# Mutating a minibinder against replication factor A protein 3

How can a small helical protein cover a greasy surface while accommodating the charges around it? This site on replication factor A protein 3 from Sporidiobolaceae combines a largely hydrophobic helix face with strands and loops bearing aliphatic, aromatic and charged side chains.

Target sequence: MDRPTPRVNAAKLAEYSTGKVVRIIGKVLSLENDQALLETSDKGQVTVKLMKDSNLADTFVEVIGKKSGDAVVTELSSQNLGESIDLELANKVVELTHAYPDVFPTNE

Starting binder, 71 residues: PSKEEIEFLLAIIEAHVLLINMPKLRKRIIKAYIKEMERMGLAKDVIDLAKKAYREGNKEVLDKILNKVKQ

The predicted pose of the binder on its target:
Amino acid sequence: MDRPTPRVNAAKLAEYSTGKVVRIIGKVLSLENDQALLETSDKGQVTVKLMKDSNLADTFVEVIGKKSGDAVVTELSSQNLGESIDLELANKVVELTHAYPDVFPTNE
Amino acid sequence: PSKEEIEFLLAIIEAHVLLINMPKLRKRIIKAYIKEMERMGLAKDVIDLAKKAYREGNKEVLDKILNKVKQ
């Protein structure tokens, strides 16, 4: 059975091995041609190495990417989420999915 | 709640996070989740809570869902 890509915040991303694919929601703090700095749902920071054709533009975004360094994720795909989302609620989802590893695989 | 019930309840919360600006799509997706929960015969109290989220997706209802997952 396919499992969804795990959702992480900055604290949980630190627990994943390089090469693992994760899903992160965050607020864009800065955006350049080749990288974006995100404030994560636990108020940490993650750097996203953007793909060549990245379409990030909104204040809040979701990135699916491969962990490629300490607090660094390389973008595989992304989605713009608009100008306001509830990061506190998003963080509760991250925490609860990691509390149930037999339902949500989190350490692959 | 069962593993499947937890999965659906958290999927409903995710819909409120991701689709805050697209309420018609959010409701359509939640309705599809409820239909699948009914097909699977999941617990009535869980399905009723999902239906409340479909109708009233406010903070109070979402908190009840989060508390149900923690049981």
């Amino acid at each position: 059975m396919d499992r969804p890509t795990p959702r992480v915040n900055a604290a949980k991303l630190a627990e994943y091995s390089t090469g693992k694919v994760v899903r992160i929601i965050g607020k864009v703090l800065s955006l350049e041609n080749d990288q974006a700095l995100l404030e994560t749902s636990d108020k940490g920071q993650v750097t996203v190495k953007l793909m060549k054709d990245s379409n990030l533009a909104d204040t809040f975004v979701e990135v699916i990417g491969k962990k490629s360094g300490d607090a660094v994720v390389t973008e595989l795909s992304s989605q713009n989420l608009g100008e306001s989302i509830d990061l506190e609620l998003a963080n509760k989802v991250v925490e609860l999915t990691h509390a149930y590893p037999d339902v949500f695989p989190t350490n692959e | 709640p069962s593993k499947e019930e937890i999965e659906f309840l958290l999927a409903i919360i995710e819909a409120h996070v991701l689709l805050i600006n697209m309420p018609k799509l959010r409701k359509r997706i939640i309705k599809a989740y409820i239909k699948e929960m009914e097909r699977m015969g999941l617990a009535k109290d869980v399905i009723d809570l999902a239906k409340k989220a479909y109708r009233e997706g406010n903070k109070e209802v979402l908190d009840k869902i989060l508390n149900k997952v923690k049981q």

Structures and outcomes alike are computed rather than measured, with each effect resting on a structure prediction model's interface score. Mutations are always in the binder, and each design is built from and compared with the best design so far.

## K70→Y

Problem: K70, in binder helix 4, rests against target L96. What does tyrosine do here?

Solution: It brings a predicted loss, and lysine stays. The model cannot place the variant with confidence, so contacts offer no explanation.

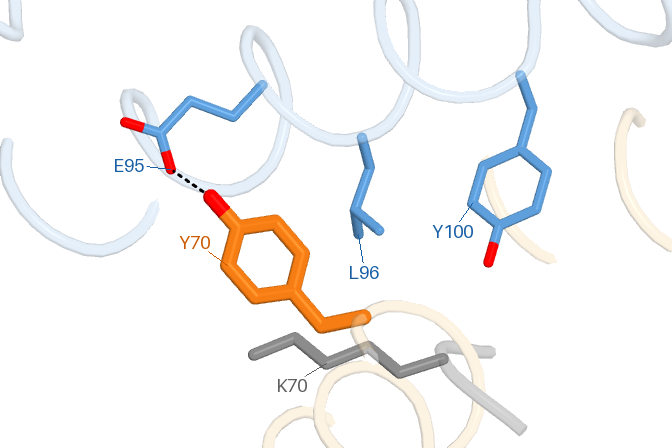
K70→Y near target E95, L96 and Y100, with the old side chain gray, the new one orange and target residues blue. Each close-up shows one of several predicted models, with close polar atoms joined by dashes; some don't hold up in repeat predictions, and the text doesn't count them.

## I6→V and L10→H

Problem: In binder helix 1, I6 touches target Y100 and F104, and L10 touches target L96 and F104. How do valine and histidine compare?

Solution: The pair is inferior by the score and is dropped. No reliable pose emerges. A polar ring may suit these hydrophobic neighbours poorly, though shortening I6 could also matter.

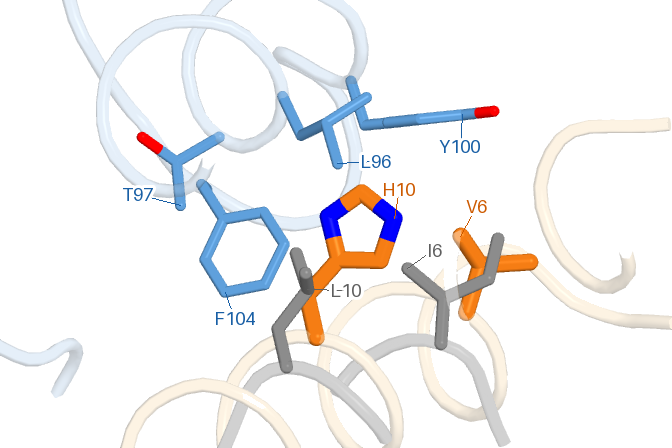
I6→V and L10→H laid onto the earlier pose, with target L96, T97, Y100 and F104.

## I13→E and V17→L

Problem: Further along helix 1, I13 contacts target L89 and V93, and V17 contacts target L89 and A90. What follows from adding charge at one and bulk at the other?

Solution: A predicted loss follows, and neither is kept. Placement is uncertain; burying a carboxylate or crowding the target helix could be responsible.

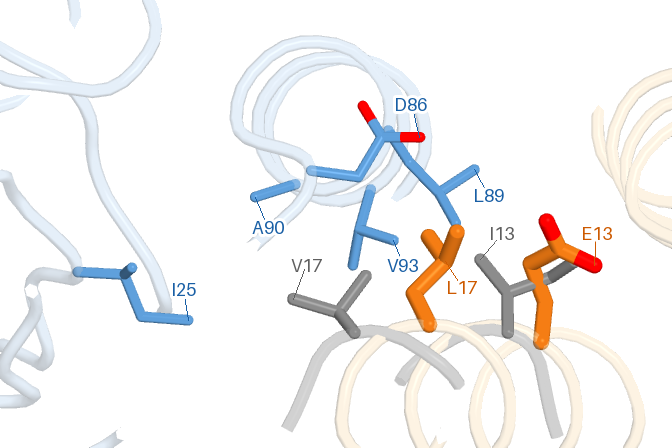
I13→E and V17→L laid onto the earlier pose, with target I25, D86, L89, A90 and V93.

## L62→K

Problem: L62, in helix 4, only grazes target L89. Does a lysine here matter?

Solution: The design is inferior by the score, so leucine remains. The complex is not confidently modelled. With so little target contact, leucine may serve mainly to support the binder's fold.

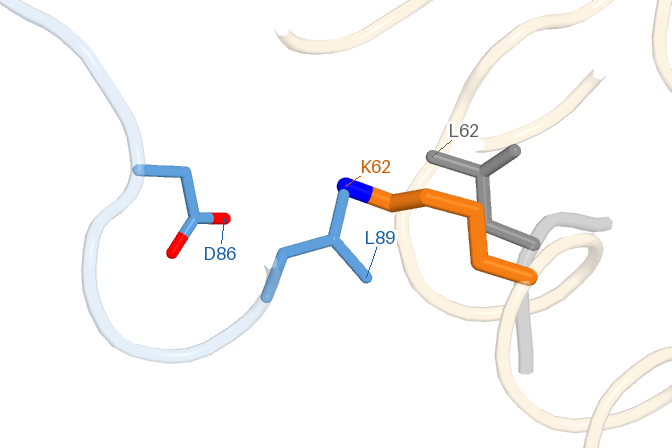
L62→K laid onto the earlier pose, with target D86 and L89.

## N21→G and L66→Q

Problem: Binder loop residue N21 brushes target L81 through S84, while L66 in helix 4 leans on target K92. How do glycine and glutamine fare?

Solution: They give a predicted loss and are set aside. Without a dependable pose, a looser loop and reduced hydrophobic packing are both only possibilities.

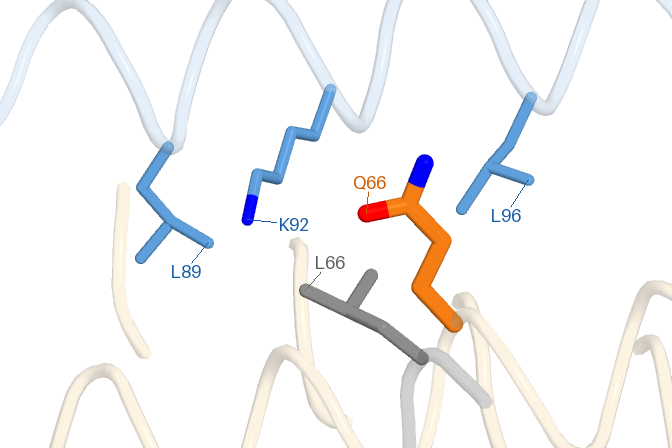
L66→Q beside target L89, K92 and L96.

## I13→W and N21→T

Problem: I13 sits against target L89 and V93, and N21 skims target L81 through S84. What happens with tryptophan and threonine?

Solution: By the score this design is inferior, and the start stands. Its position on the target is unresolved. Tryptophan may be too large, but its effect is not isolated.

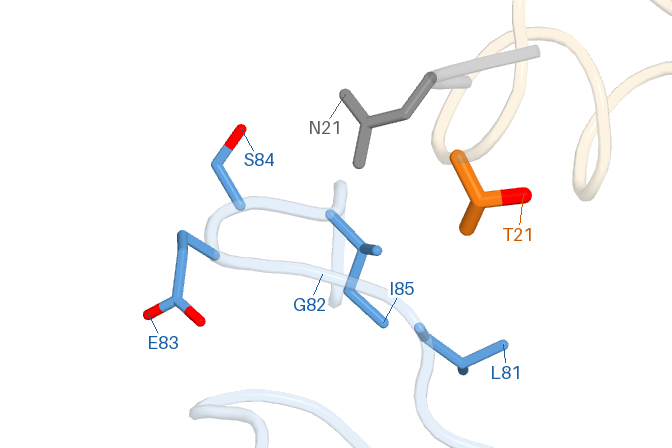
N21→T laid onto the earlier pose, with target L81 through I85.

## E14→K

Problem: E14, in helix 1, touches target V93 and forms a salt bridge with target R7. What does reversing its charge do?

Solution: The result is a predicted loss, and glutamate stays. No trustworthy pose is available, but replacing an attraction to arginine with repulsion is a plausible cause.

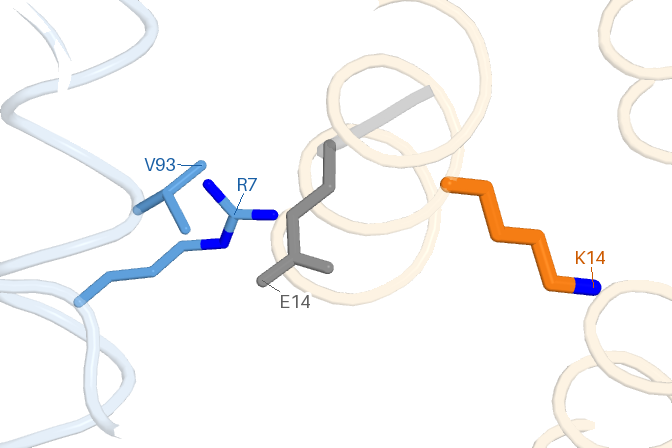
E14→K beside target R7 and V93.

## L10→V

Problem: L10 lies against target L96 and F104. How does valine, one carbon smaller, compare?

Solution: It is far superior by the score and is carried forward. V10 retains only the contact with target F104, and binder E7 slips away from that ring. Contacts alone do not explain the gain; a compact hydrophobic side chain may let helix 1 sit more comfortably.

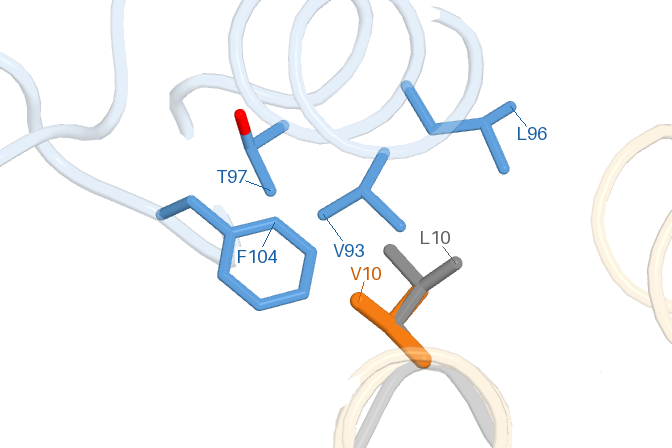
L10→V among target V93, L96, T97 and F104.

## E14→L

Problem: E14 still pairs with target R7 and touches target V93. What if it becomes hydrophobic?

Solution: Leucine produces a predicted loss and is not kept. It contacts both target residues but cannot form the salt bridge. Together with the lysine result, this suggests that the negative charge matters.

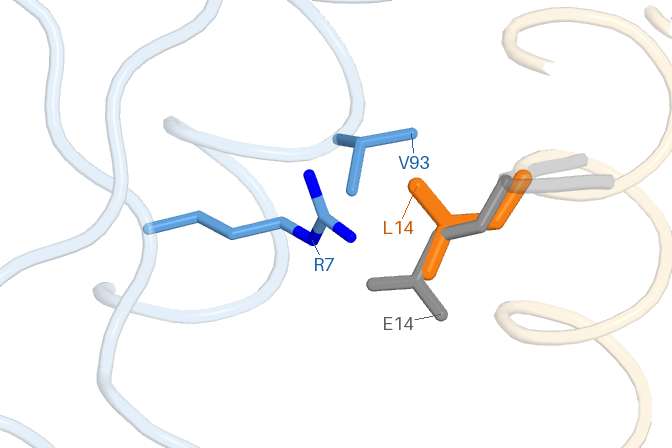
E14→L beside target R7 and V93.

## K3→Y and I13→W

Problem: K3, early in helix 1, meets target D102 and V103, while I13 meets target L89 and V93. What do two aromatic replacements do?

Solution: They cause a large predicted loss, and both are discarded. The model finds no convincing arrangement. Lost charge, excess bulk or both could be responsible.

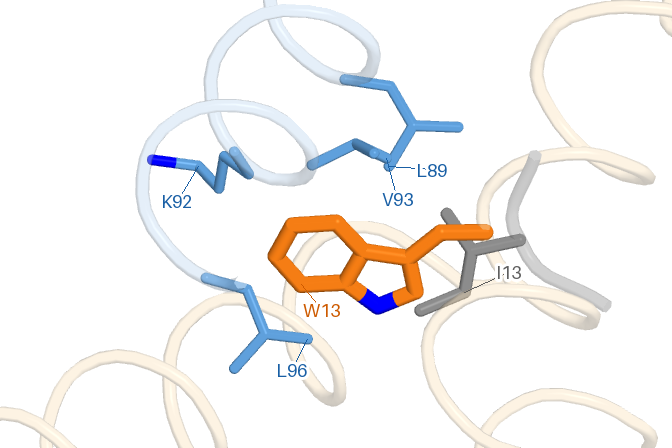
I13→W among target L89, K92, V93 and L96.

## E7→R and I20→Y

Problem: E7, in helix 1, now scarcely reaches target V103 and F104, and loop residue I20 contacts target I85. How do arginine and tyrosine fare?

Solution: The pair is superior by the score and joins the best design so far. Binder R7 contacts target V103, Y20 covers target S84 and I85, and binder N21 gains a hydrogen bond to the target's S84 backbone. Broader loop contact may help, as may positive charge near target D102, but neither mutation is tested alone.

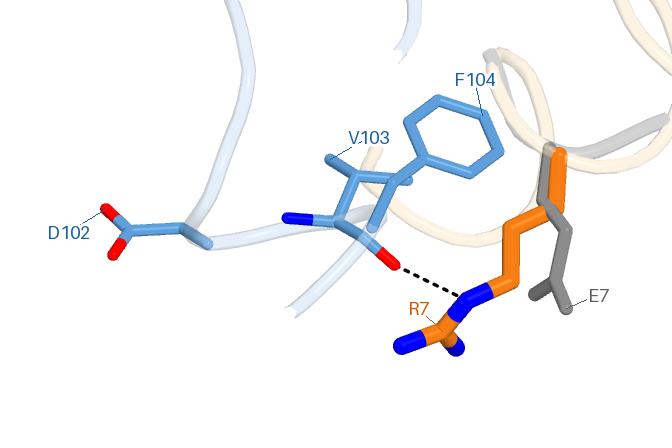
E7→R beside target D102, V103 and F104.

## H16→F and V17→T

Problem: In helix 1, H16 lightly touches target L89, while V17 nestles against target L89 and A90. What if the first becomes more hydrophobic and the second more polar?

Solution: The design is far inferior by the score and is dropped. F16 remains marginal, and T17 keeps target A90 but loses L89. A hydroxyl in this nonpolar patch may be costly, although phenylalanine could contribute too.

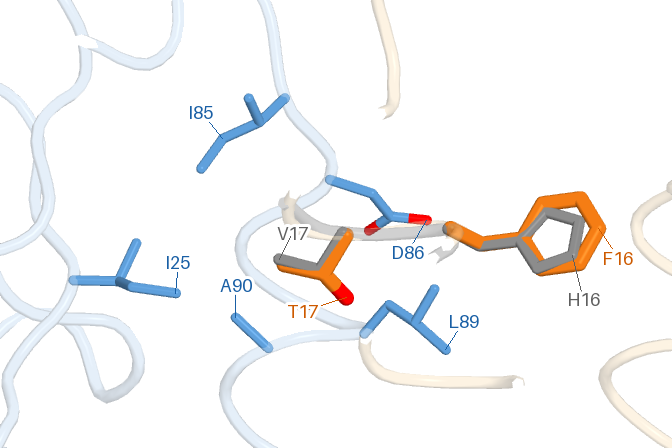
H16→F and V17→T with target I25, I85, D86, L89 and A90.

## K3→Y

Problem: K3 lies along target D102 and V103. What does tyrosine do on its own?

Solution: The predicted loss is large, so lysine stays. Y3 touches the same residues, which suggests that lysine's charge or flexibility beside the aspartate matters more than contact alone.

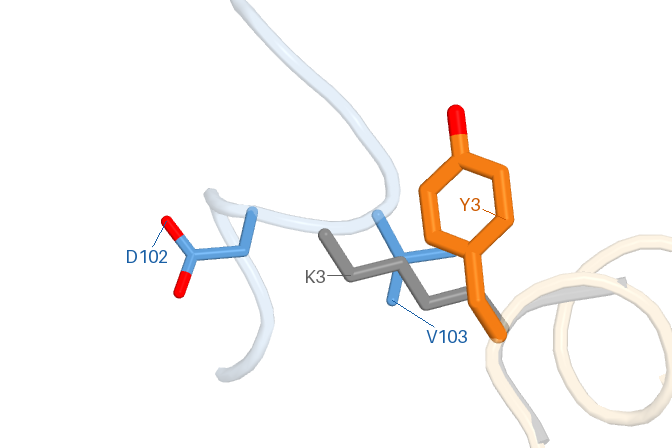
K3→Y beside target D102 and V103.

## I13→L and V69→I

Problem: I13 contacts target L89 and V93, and V69 in helix 4 contacts target L96. What comes of two conservative mutations?

Solution: They yield a predicted gain, and both are carried forward. L13 keeps the same partners, while I69 adds packing against target Y100 and a backbone hydrogen bond to it. Binder K3 gains a salt bridge with target D102, and binder I6 gains contact with target Y100. Together the mutations may seat the binder more snugly against this loop.

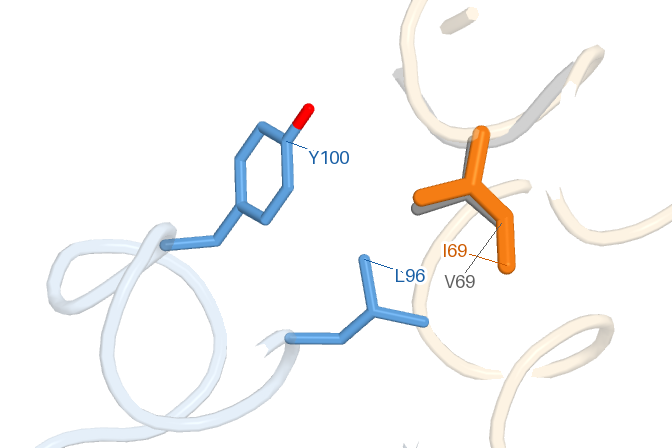
V69→I beside target L96 and Y100.

## L18→K and D63→E

Problem: L18, in helix 1, rests on target strand residues I25 and L81, and D63 in helix 4 hardly reaches target K92. How do lysine and glutamate compare?

Solution: The score is about level, and neither is adopted. K18 keeps target I25 and forms a salt bridge with target E62, while E63 forms one with target K92. Repulsion between K18 and nearby target R23, or the cost of shedding water, may offset these pairs.

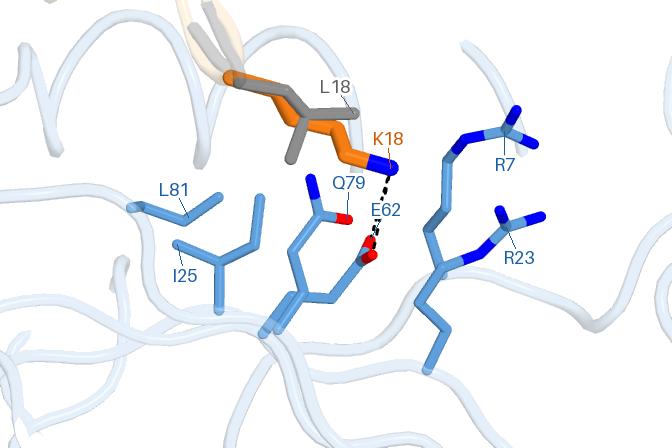
L18→K among target R7, R23, I25, E62, Q79 and L81.

## K3→H and L66→P

Problem: K3 pairs with target D102 and touches target V103, while L66 contacts target K92. What do histidine and proline change?

Solution: This design is inferior by the score and is not kept. H3 retains both contacts without the salt bridge, P66 only grazes target K92 and L96, and binder R7 settles against target V103. Lost charge pairing and proline's tendency to disrupt helices are both plausible causes.

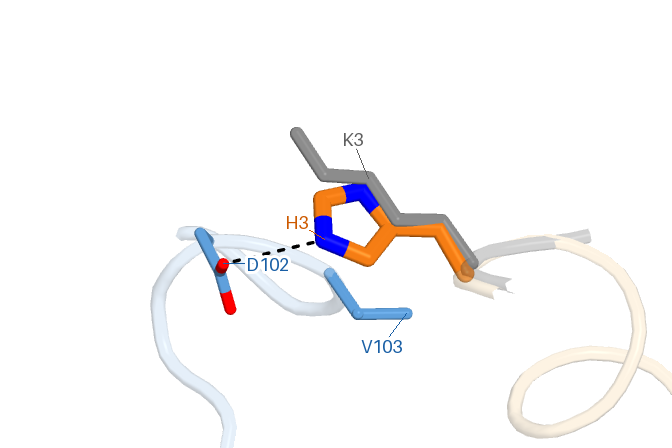
K3→H beside target D102 and V103.

## L18→N

Problem: L18 makes hydrophobic contact with target I25 and L81. How does a small amide fare?

Solution: The score is essentially unchanged, and leucine remains. N18 instead forms hydrogen bonds with target R7 and E62, which may compensate for the lost packing.

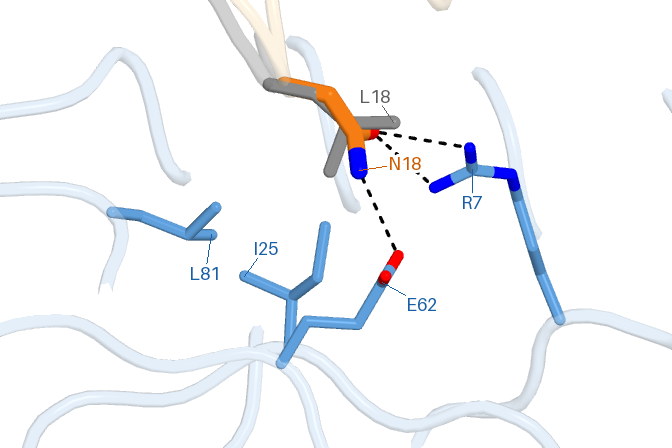
L18→N among target R7, I25, E62 and L81.

## R7→Y and V10→L

Problem: Binder R7 only brushes target V103 and F104 in the best design so far, and V10 touches target F104. What happens with tyrosine at 7 and leucine restored at 10?

Solution: There is a predicted loss, and both are dropped. Y7 contacts target V103 and F104, and L10 reaches target V93, L96, T97 and F104, but binder I6 loses its contact with that phenylalanine. Crowding would fit the earlier preference for valine, though tyrosine may share responsibility.

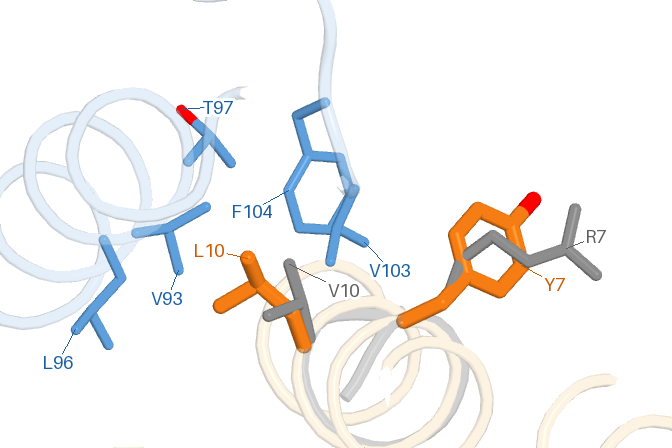
R7→Y and V10→L with target V93, L96, T97, V103 and F104.

## L18→D

Problem: L18 lies over target I25 and L81. What does a negative charge do here?

Solution: The design is comparable by the score, so leucine stays. D18 forms a salt bridge with target R7 but approaches the like charge of target E62, and binder Y20 gains contact with target D86. Attraction and repulsion may roughly cancel.

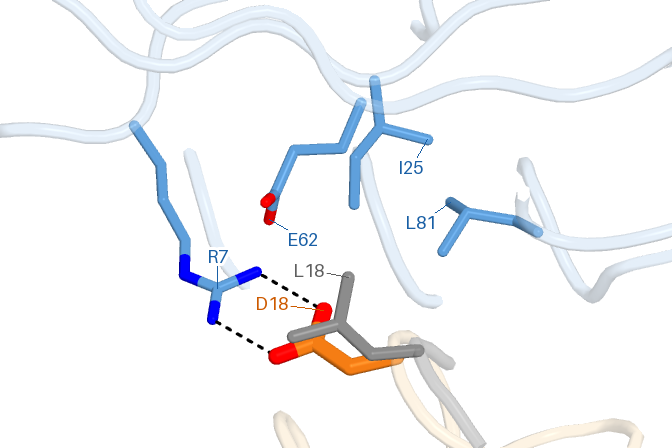
L18→D among target R7, I25, E62 and L81.

## E7→R, L10→V, I13→L, I20→Y and V69→I together

The best design overall carries these five mutations. It is far superior to the start by the score, and its interface is predicted with confidence.

Final sequence: PSKEEIRFLVAILEAHVLLYNMPKLRKRIIKAYIKEMERMGLAKDVIDLAKKAYREGNKEVLDKILNKIKQ

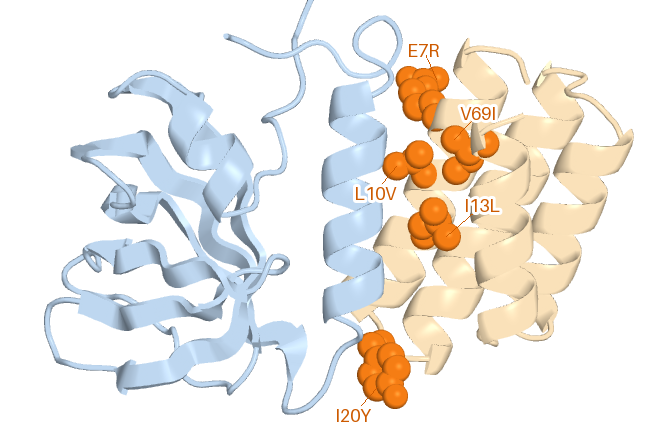
The whole final complex, with the target pale blue, the binder pale orange and side chains that differ from the start as orange spheres.

## What does this target want from a binder?

The predictions favor a stripe of modest aliphatic side chains on binder helix 1. I6 and V10 meet target F104, while L13 and V17 cover target L89, A90 and V93. Fit appears to matter more than bulk, most clearly at position 10. From helix 4, L66, I69 and K70 extend the interface over target K92, L96 and Y100.

They also favor complementary charges flanking the stripe: binder K3 beside target D102, and binder E14 beside target R7. In the binder loop, the favored design lays Y20 over target S84 and I85, with N21 hydrogen bonding to the target backbone. Position 18 tolerates hydrophobic, polar and charged side chains, and new salt bridges there bring no predicted gain.

The predictions argue against removing the charges at 3 and 14, and against lysine at 62 or tyrosine at 70. Less certainly, because these come from paired mutations, they disfavor polar residues within the stripe, tryptophan at 13, and glutamine or proline at 66.